Interviewer: The target is a MAE-28990/MAE-18760-like HEPN domain-containing protein.

Target sequence: MNAANLLTFFEERFEEVDAYVNLLEELERAAQDGAPRLNGTEYKISAAQQKILYSSLYLQLYNLVEATVSRCVEAITQAAAHAGQWKPYQLSDELHREWVRSIARTHTDMSPENRLKHAMRLSEHIVQQLPVDNFSVEAGGGGNWDDEAIFAMGKRLGCVISITDQTRRAVKANMRDDLGPLKLVKDRRNGLAHGSISFVDCADGVAVDELRRMASSVESYLREVIECFIRHIESHNFLRPNFRPNGGAP

Starting minibinder: MKKLTRAQRREIARLEEQIDALEDEIVVALRNLHEDVTRARRVSARKGISPEGEKAAIEELQQGFLAITLPLFERIHQLEKRIAEVKAQ

Here is the predicted structure of the unmutated complex.
């Protein structure tokens, strides 16, 4: 249902990131004239504090990536479950497997009685002609999202992730540590979360211009990914071709 | 949070492929059930079979589905347990 809301969600969340990068740019500029100061106080913002603020952008960008991908994936399952329109046999092969997986996999105790219940639930959808109900895709959780993981999720869902050559080059180009921006964001976020790098050390040698370029590359990439998910939903590619409205356009 | 080794990642990937194949078997069984139920309803309408007779035929098809898929569910469960064990190493 909410394909149109994906861009609105992303734009609202990216405005927060953009506002934060604007702050970093102003701090770097002010630091050229000595330690920045809070207005109306004797407090000086130390170099260490500035580096901590720089490093926090990796966390914010990773959160944006994860939230965006989760919403995109959810939008597909919500389309499949919308208003009782679709039955399991009408789903694409990819989404039908995800629906089965949502019922077949459990991360808790699966007694013989519970296995019978789940198998009966699957058959009841067929026998009683029940529509697809709400379900979740097992997406793997936190700490793993980069451009390769997003591409792999697209393949898993039958959603073609087709981005422009310009964006592909930006994502694959070395930004730091032989990593592109998506992999760098993931790597630095994980290092900060595990404590293998401190916030101060994480920002060592990092200029705000690099942080701005990283945020811009992530923005462009996620915007194009969102468009791929929107196209998938609007063309009904989550259904088998012969059940797609309007002549089964891909 | 411990980073998984390359060997652990390969083992998990191999186990996930086996689960994917089992889930595909369940999808096939569901599609076959759909086709068989649809045919049973058409035959019942054409031959004037009672609602009770139609229901019994469909229940038999469901029992066949269960016989095929319950072992698949069990195998998936065992593979999920193995994945959890590998992650805990």

Designer: All structures and binding changes here are computational predictions, not measurements.

Interviewer: What does E23G do in the binder's first helix?

Designer: Predicted affinity holds about level. Glycine gives up Glu23's salt bridges to the target's Arg101 and Arg105, while the binder's Glu80 gains one with Arg105, possibly compensating. The starting design remains the running best.

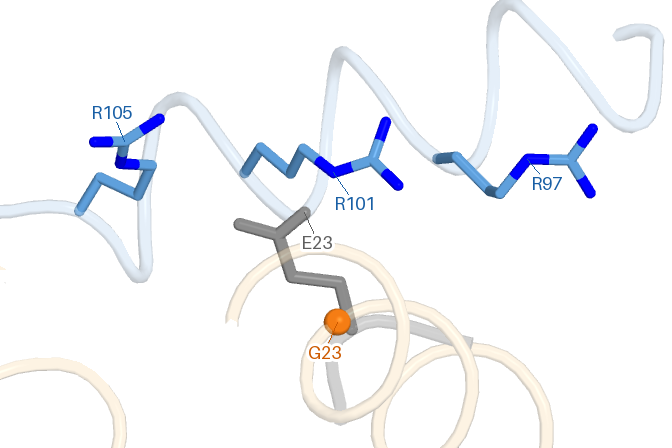
E23G near the target's Arg97, Arg101 and Arg105, with the old side chain gray, the new one orange and target residues blue. Only one of the repeated predictions is pictured each time, with dashes for its possible hydrogen bonds; the discussion ignores those that don't recur across predictions.

Interviewer: And E16S, earlier in that helix?

Designer: The modelled interface is essentially no better or worse. Serine loses the salt bridge to the target's Arg105, so that pairing seems dispensable. Glu16 stays.

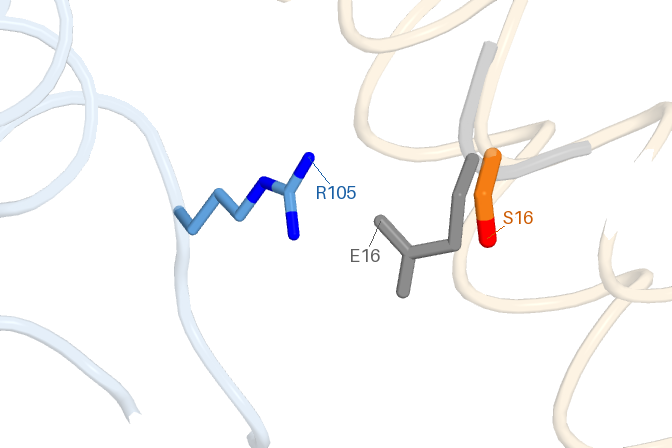
E16S beside the target's Arg105.

Interviewer: What about A40V, also in the first helix?

Designer: Predicted binding hardly changes. Neither alanine nor the bulkier valine makes lasting contact with the target, and the edit is dropped.

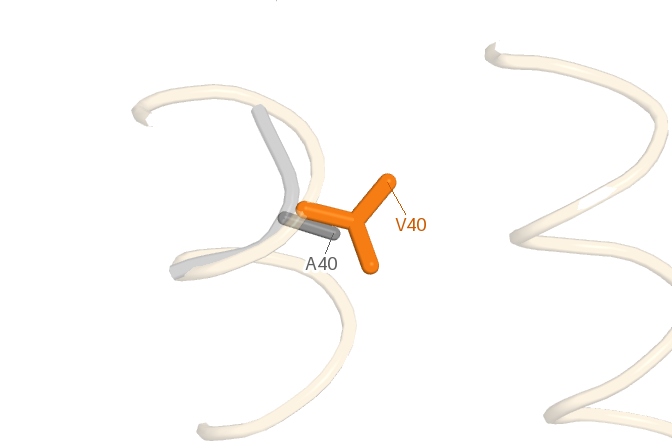
A40V, with no target residue close enough to show.

Interviewer: How does L30T fare, midway along that helix?

Designer: Predicted affinity increases. Threonine keeps leucine's packing against the target's Leu122 and Ile126 and adds a hydrogen bond to its His96. A small side chain with both methyl and hydroxyl groups may suit this partly polar patch. This becomes the running best.

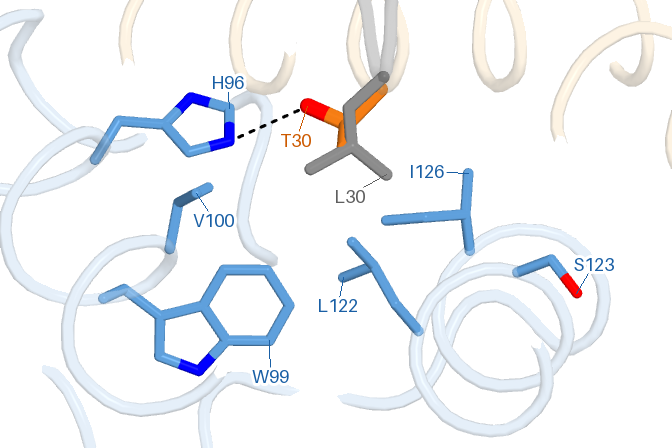
L30T among the target's His96, Val100, Leu122 and Ile126.

Interviewer: What comes of Q62L, in the second helix?

Designer: It is predicted to weaken binding. Glutamine hydrogen-bonds to the target's Ser123 and Glu124 and rests against Val127, whereas leucine only packs against Ser123. Losing the polar contacts may contribute. Gln62 stays.

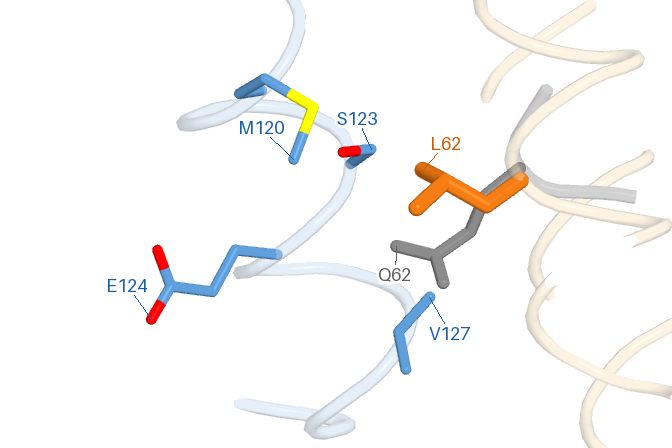
Q62L near the target's Ser123, Glu124 and Val127.

Interviewer: And E80D, further along that helix?

Designer: The modelled interface improves. Glutamate lies against the target's Arg105, while the shorter aspartate touches and hydrogen-bonds to His107. The binder's Glu23 and Ile76 also pick up the target's Thr106, suggesting a different fit against this loop. E80D joins the running best.

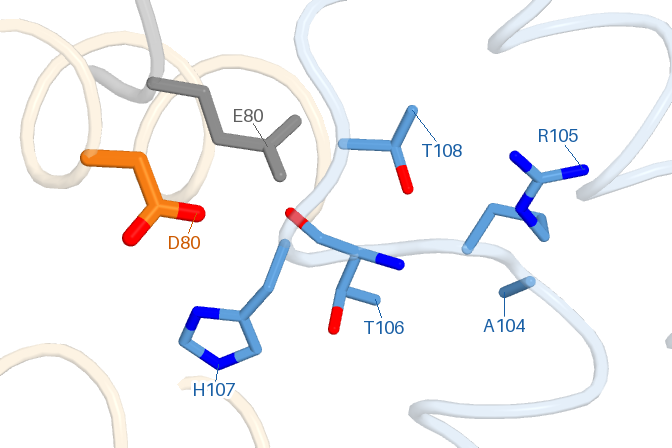
E80D beside the target's Arg105, Thr106 and His107.

Interviewer: What happens with R31A/L70A, one edit in each helix?

Designer: The design is less likely to bind, by the model. The binder's Arg31 loses its salt bridge to the target's Asp93 and its hydrogen bond to the Leu91 backbone. Alanine at 70 only grazes the target's Leu116, where leucine packs. Either loss could matter, and neither edit is kept.

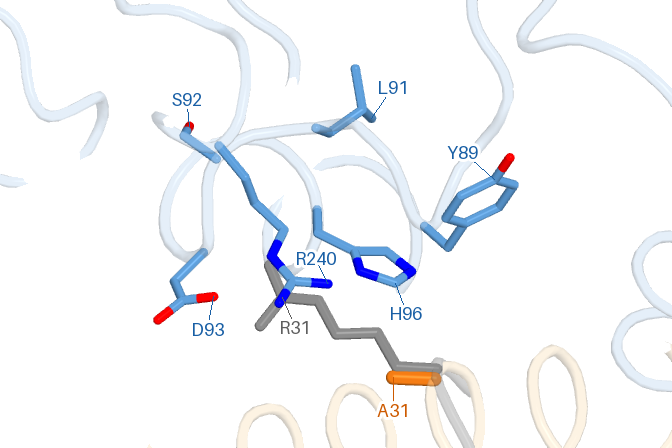
R31A near the target's Leu91, Asp93 and Arg240.

Interviewer: What does D20N do in the first helix?

Designer: Predicted affinity stays much the same. A salt bridge to the target's Arg101 becomes a hydrogen bond, with added packing against Arg97, so a neutral polar group appears sufficient. Asp20 remains.

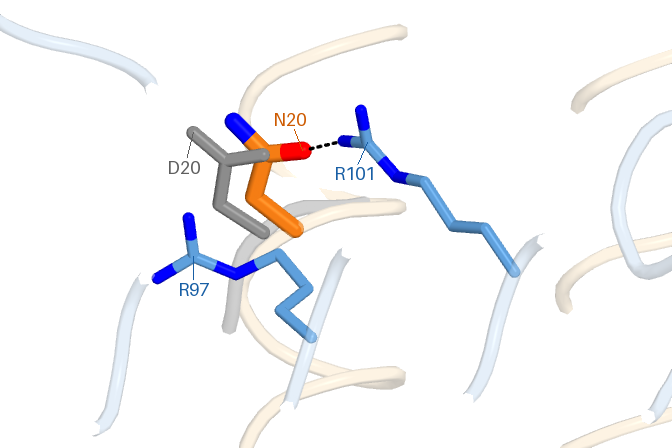
D20N with the target's Arg97 and Arg101.

Interviewer: How about T30L/H34K, a helical turn apart?

Designer: The modelled interface deteriorates. Restoring leucine removes the hydrogen bond to the target's His96. Lysine keeps histidine's contact with the target's Tyr89 but trades Gln129 for Ile126. The result fits the earlier preference for threonine, though lysine's share is unknown. Both edits are dropped.

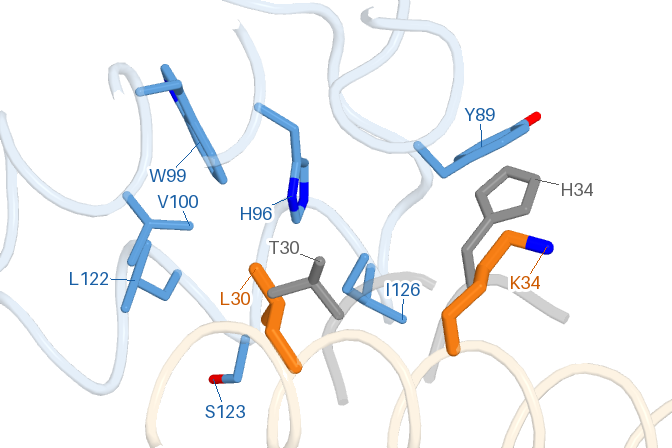
T30L/H34K near the target's Tyr89, His96, Leu122 and Ile126.

Interviewer: And L33A, right beside those positions?

Designer: Predicted affinity decreases sharply. Leucine covers the target's Ser123 and Ile126, but alanine reaches only Ile126. The binder's Thr30 also loses the target's His96 and Leu122, so leucine's bulk probably helps seat this stretch of helix. Leu33 stays.

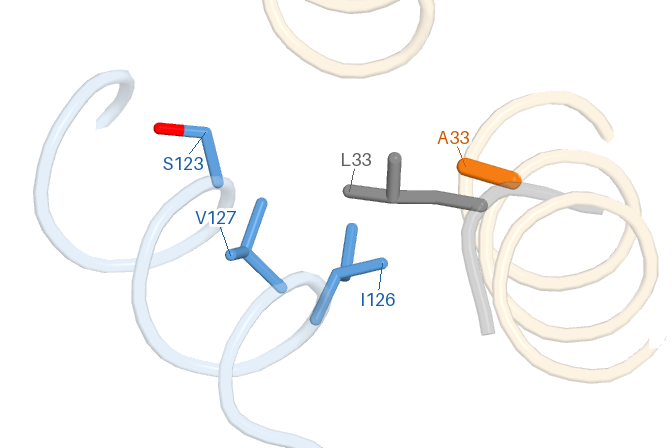
L33A facing the target's Ser123, Ile126 and Val127.

Interviewer: What does the round with D24E/F65E show?

Designer: The design is about as likely to bind, by the model. Glutamate at 24 preserves the salt bridge to the target's Arg97. At 65, in the second helix, phenylalanine's packing against the target's Leu122 and Ser123 dwindles to a brush with Ser123. The contacts don't clearly explain that tolerance, and neither edit is adopted.

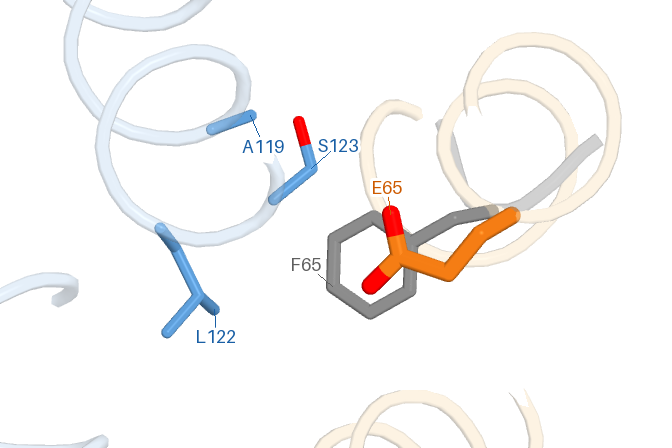
F65E near the target's Ala119, Leu122 and Ser123.

Interviewer: What about E23D, back in the first helix?

Designer: Predicted binding is roughly unchanged. The shorter acid keeps the salt bridge to the target's Arg101 but loses hydrogen bonds to Thr106 and His107, which therefore seem optional. The running best stands.

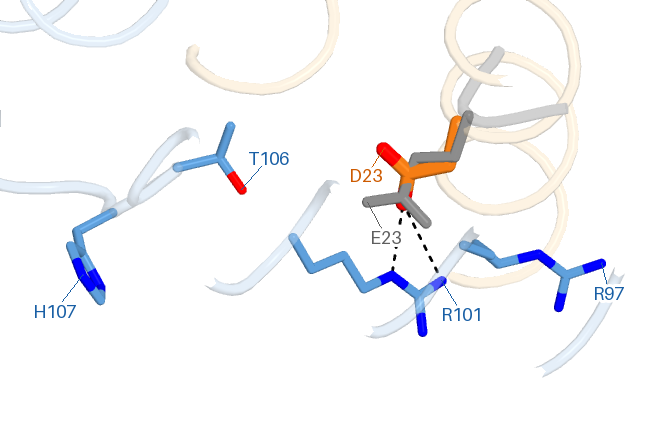
E23D with the target's Arg97, Arg101, Thr106 and His107.

Interviewer: And I76M, in the second helix?

Designer: This edit is predicted to weaken binding. Both residues pack against the target's Thr106, so the local contact explains little. The binder's Val27 and Thr30 lose touch with the target's His96, hinting that flexible methionine shifts the fit. Ile76 is retained.

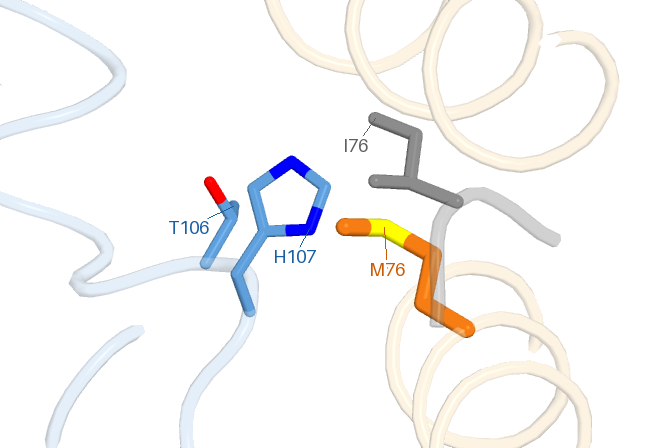
I76M beside the target's Thr106 and His107.

Interviewer: How does E23I/T69V turn out?

Designer: Predicted affinity increases. Isoleucine sheds glutamate's polar contacts and packs against the target's Arg101, plausibly along its hydrocarbon stem. Valine, in the second helix, just reaches the target's Ala119, where threonine has no stable contact. Both edits add hydrophobic character, but neither can be credited alone. The pair enters the running best, even though the binder's Thr30 loses its hydrogen bond to the target's His96.

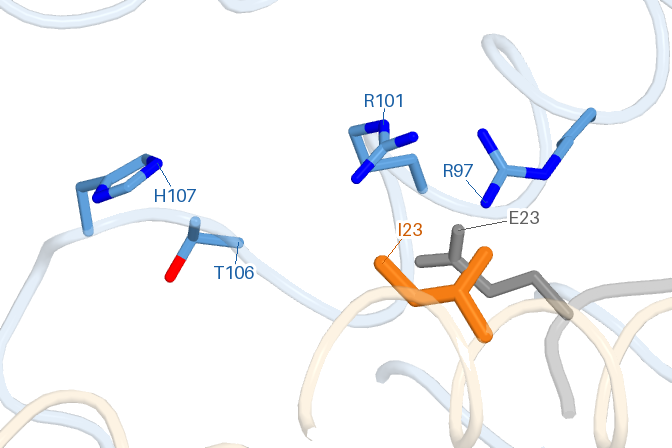
E23I near the target's Arg97, Arg101, Thr106 and His107.

Interviewer: What does Q62Y do?

Designer: The modelled interface fares about the same. Tyrosine packs against the target's Ser123 and, like leucine, loses glutamine's hydrogen bonds. Those bonds alone therefore cannot explain leucine's setback, though the larger ring may compensate. Gln62 stays.

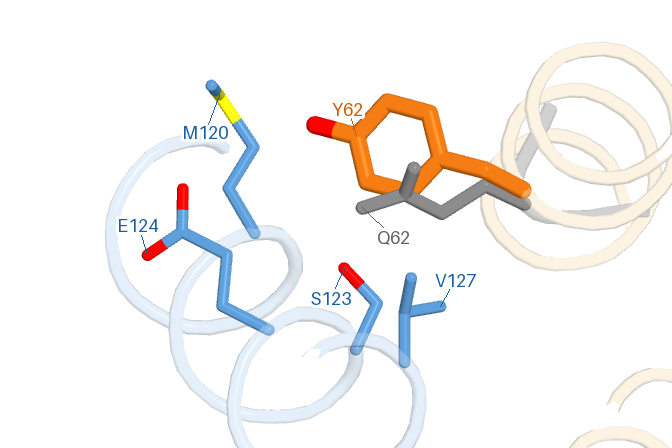
Q62Y near the target's Ser123, Glu124 and Val127.

Interviewer: Which design is best overall?

Designer: The one carrying E23I/L30T/T69V/E80D. By the model, it is far more likely to bind than the start, and its interface is confidently predicted.

Final sequence: MKKLTRAQRREIARLEEQIDALIDEIVVATRNLHEDVTRARRVSARKGISPEGEKAAIEELQQGFLAIVLPLFERIHQLDKRIAEVKAQ

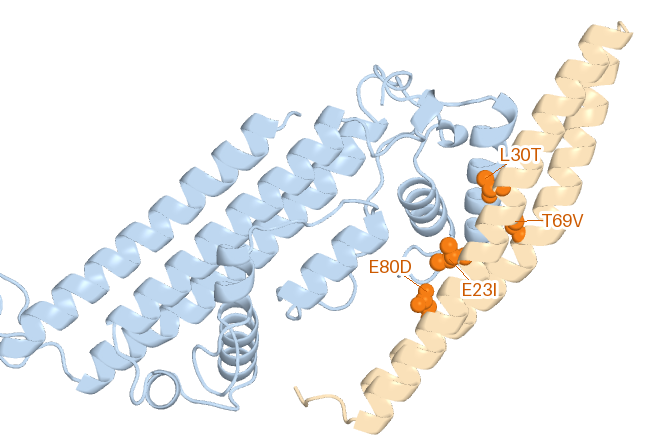
The final complex, with the target pale blue, the binder pale orange and side chains differing from the start as orange spheres.

Interviewer: What does this target want from a binder?

Designer: The predictions favor hydrophobic coverage of its helices, above all the binder's Leu33 against the target's Ser123 and Ile126. The binder's Phe73 also packs broadly around the target's Ala119 and Leu122, though no edit tests it. Small threonine is preferred at binder position 30, even if its hydrogen bond is not essential, and glutamine or tyrosine at 62.

Beside the target's loop, the predictions favor Ile76 and the short acid Asp80, which ends up paired with the target's Arg105. Ile23 and Val69 are favored together. The binder's Asp20 and Asp24 meet the target's Arg101 and Arg97, and its Arg31 meets Asp93, but charges at 16, 20 and 23 each appear expendable.

The changes to avoid, by the model, are shrinking Leu33, stripping Arg31 and Leu70 together, pairing Leu30 with Lys34, and placing leucine at 62 or methionine at 76.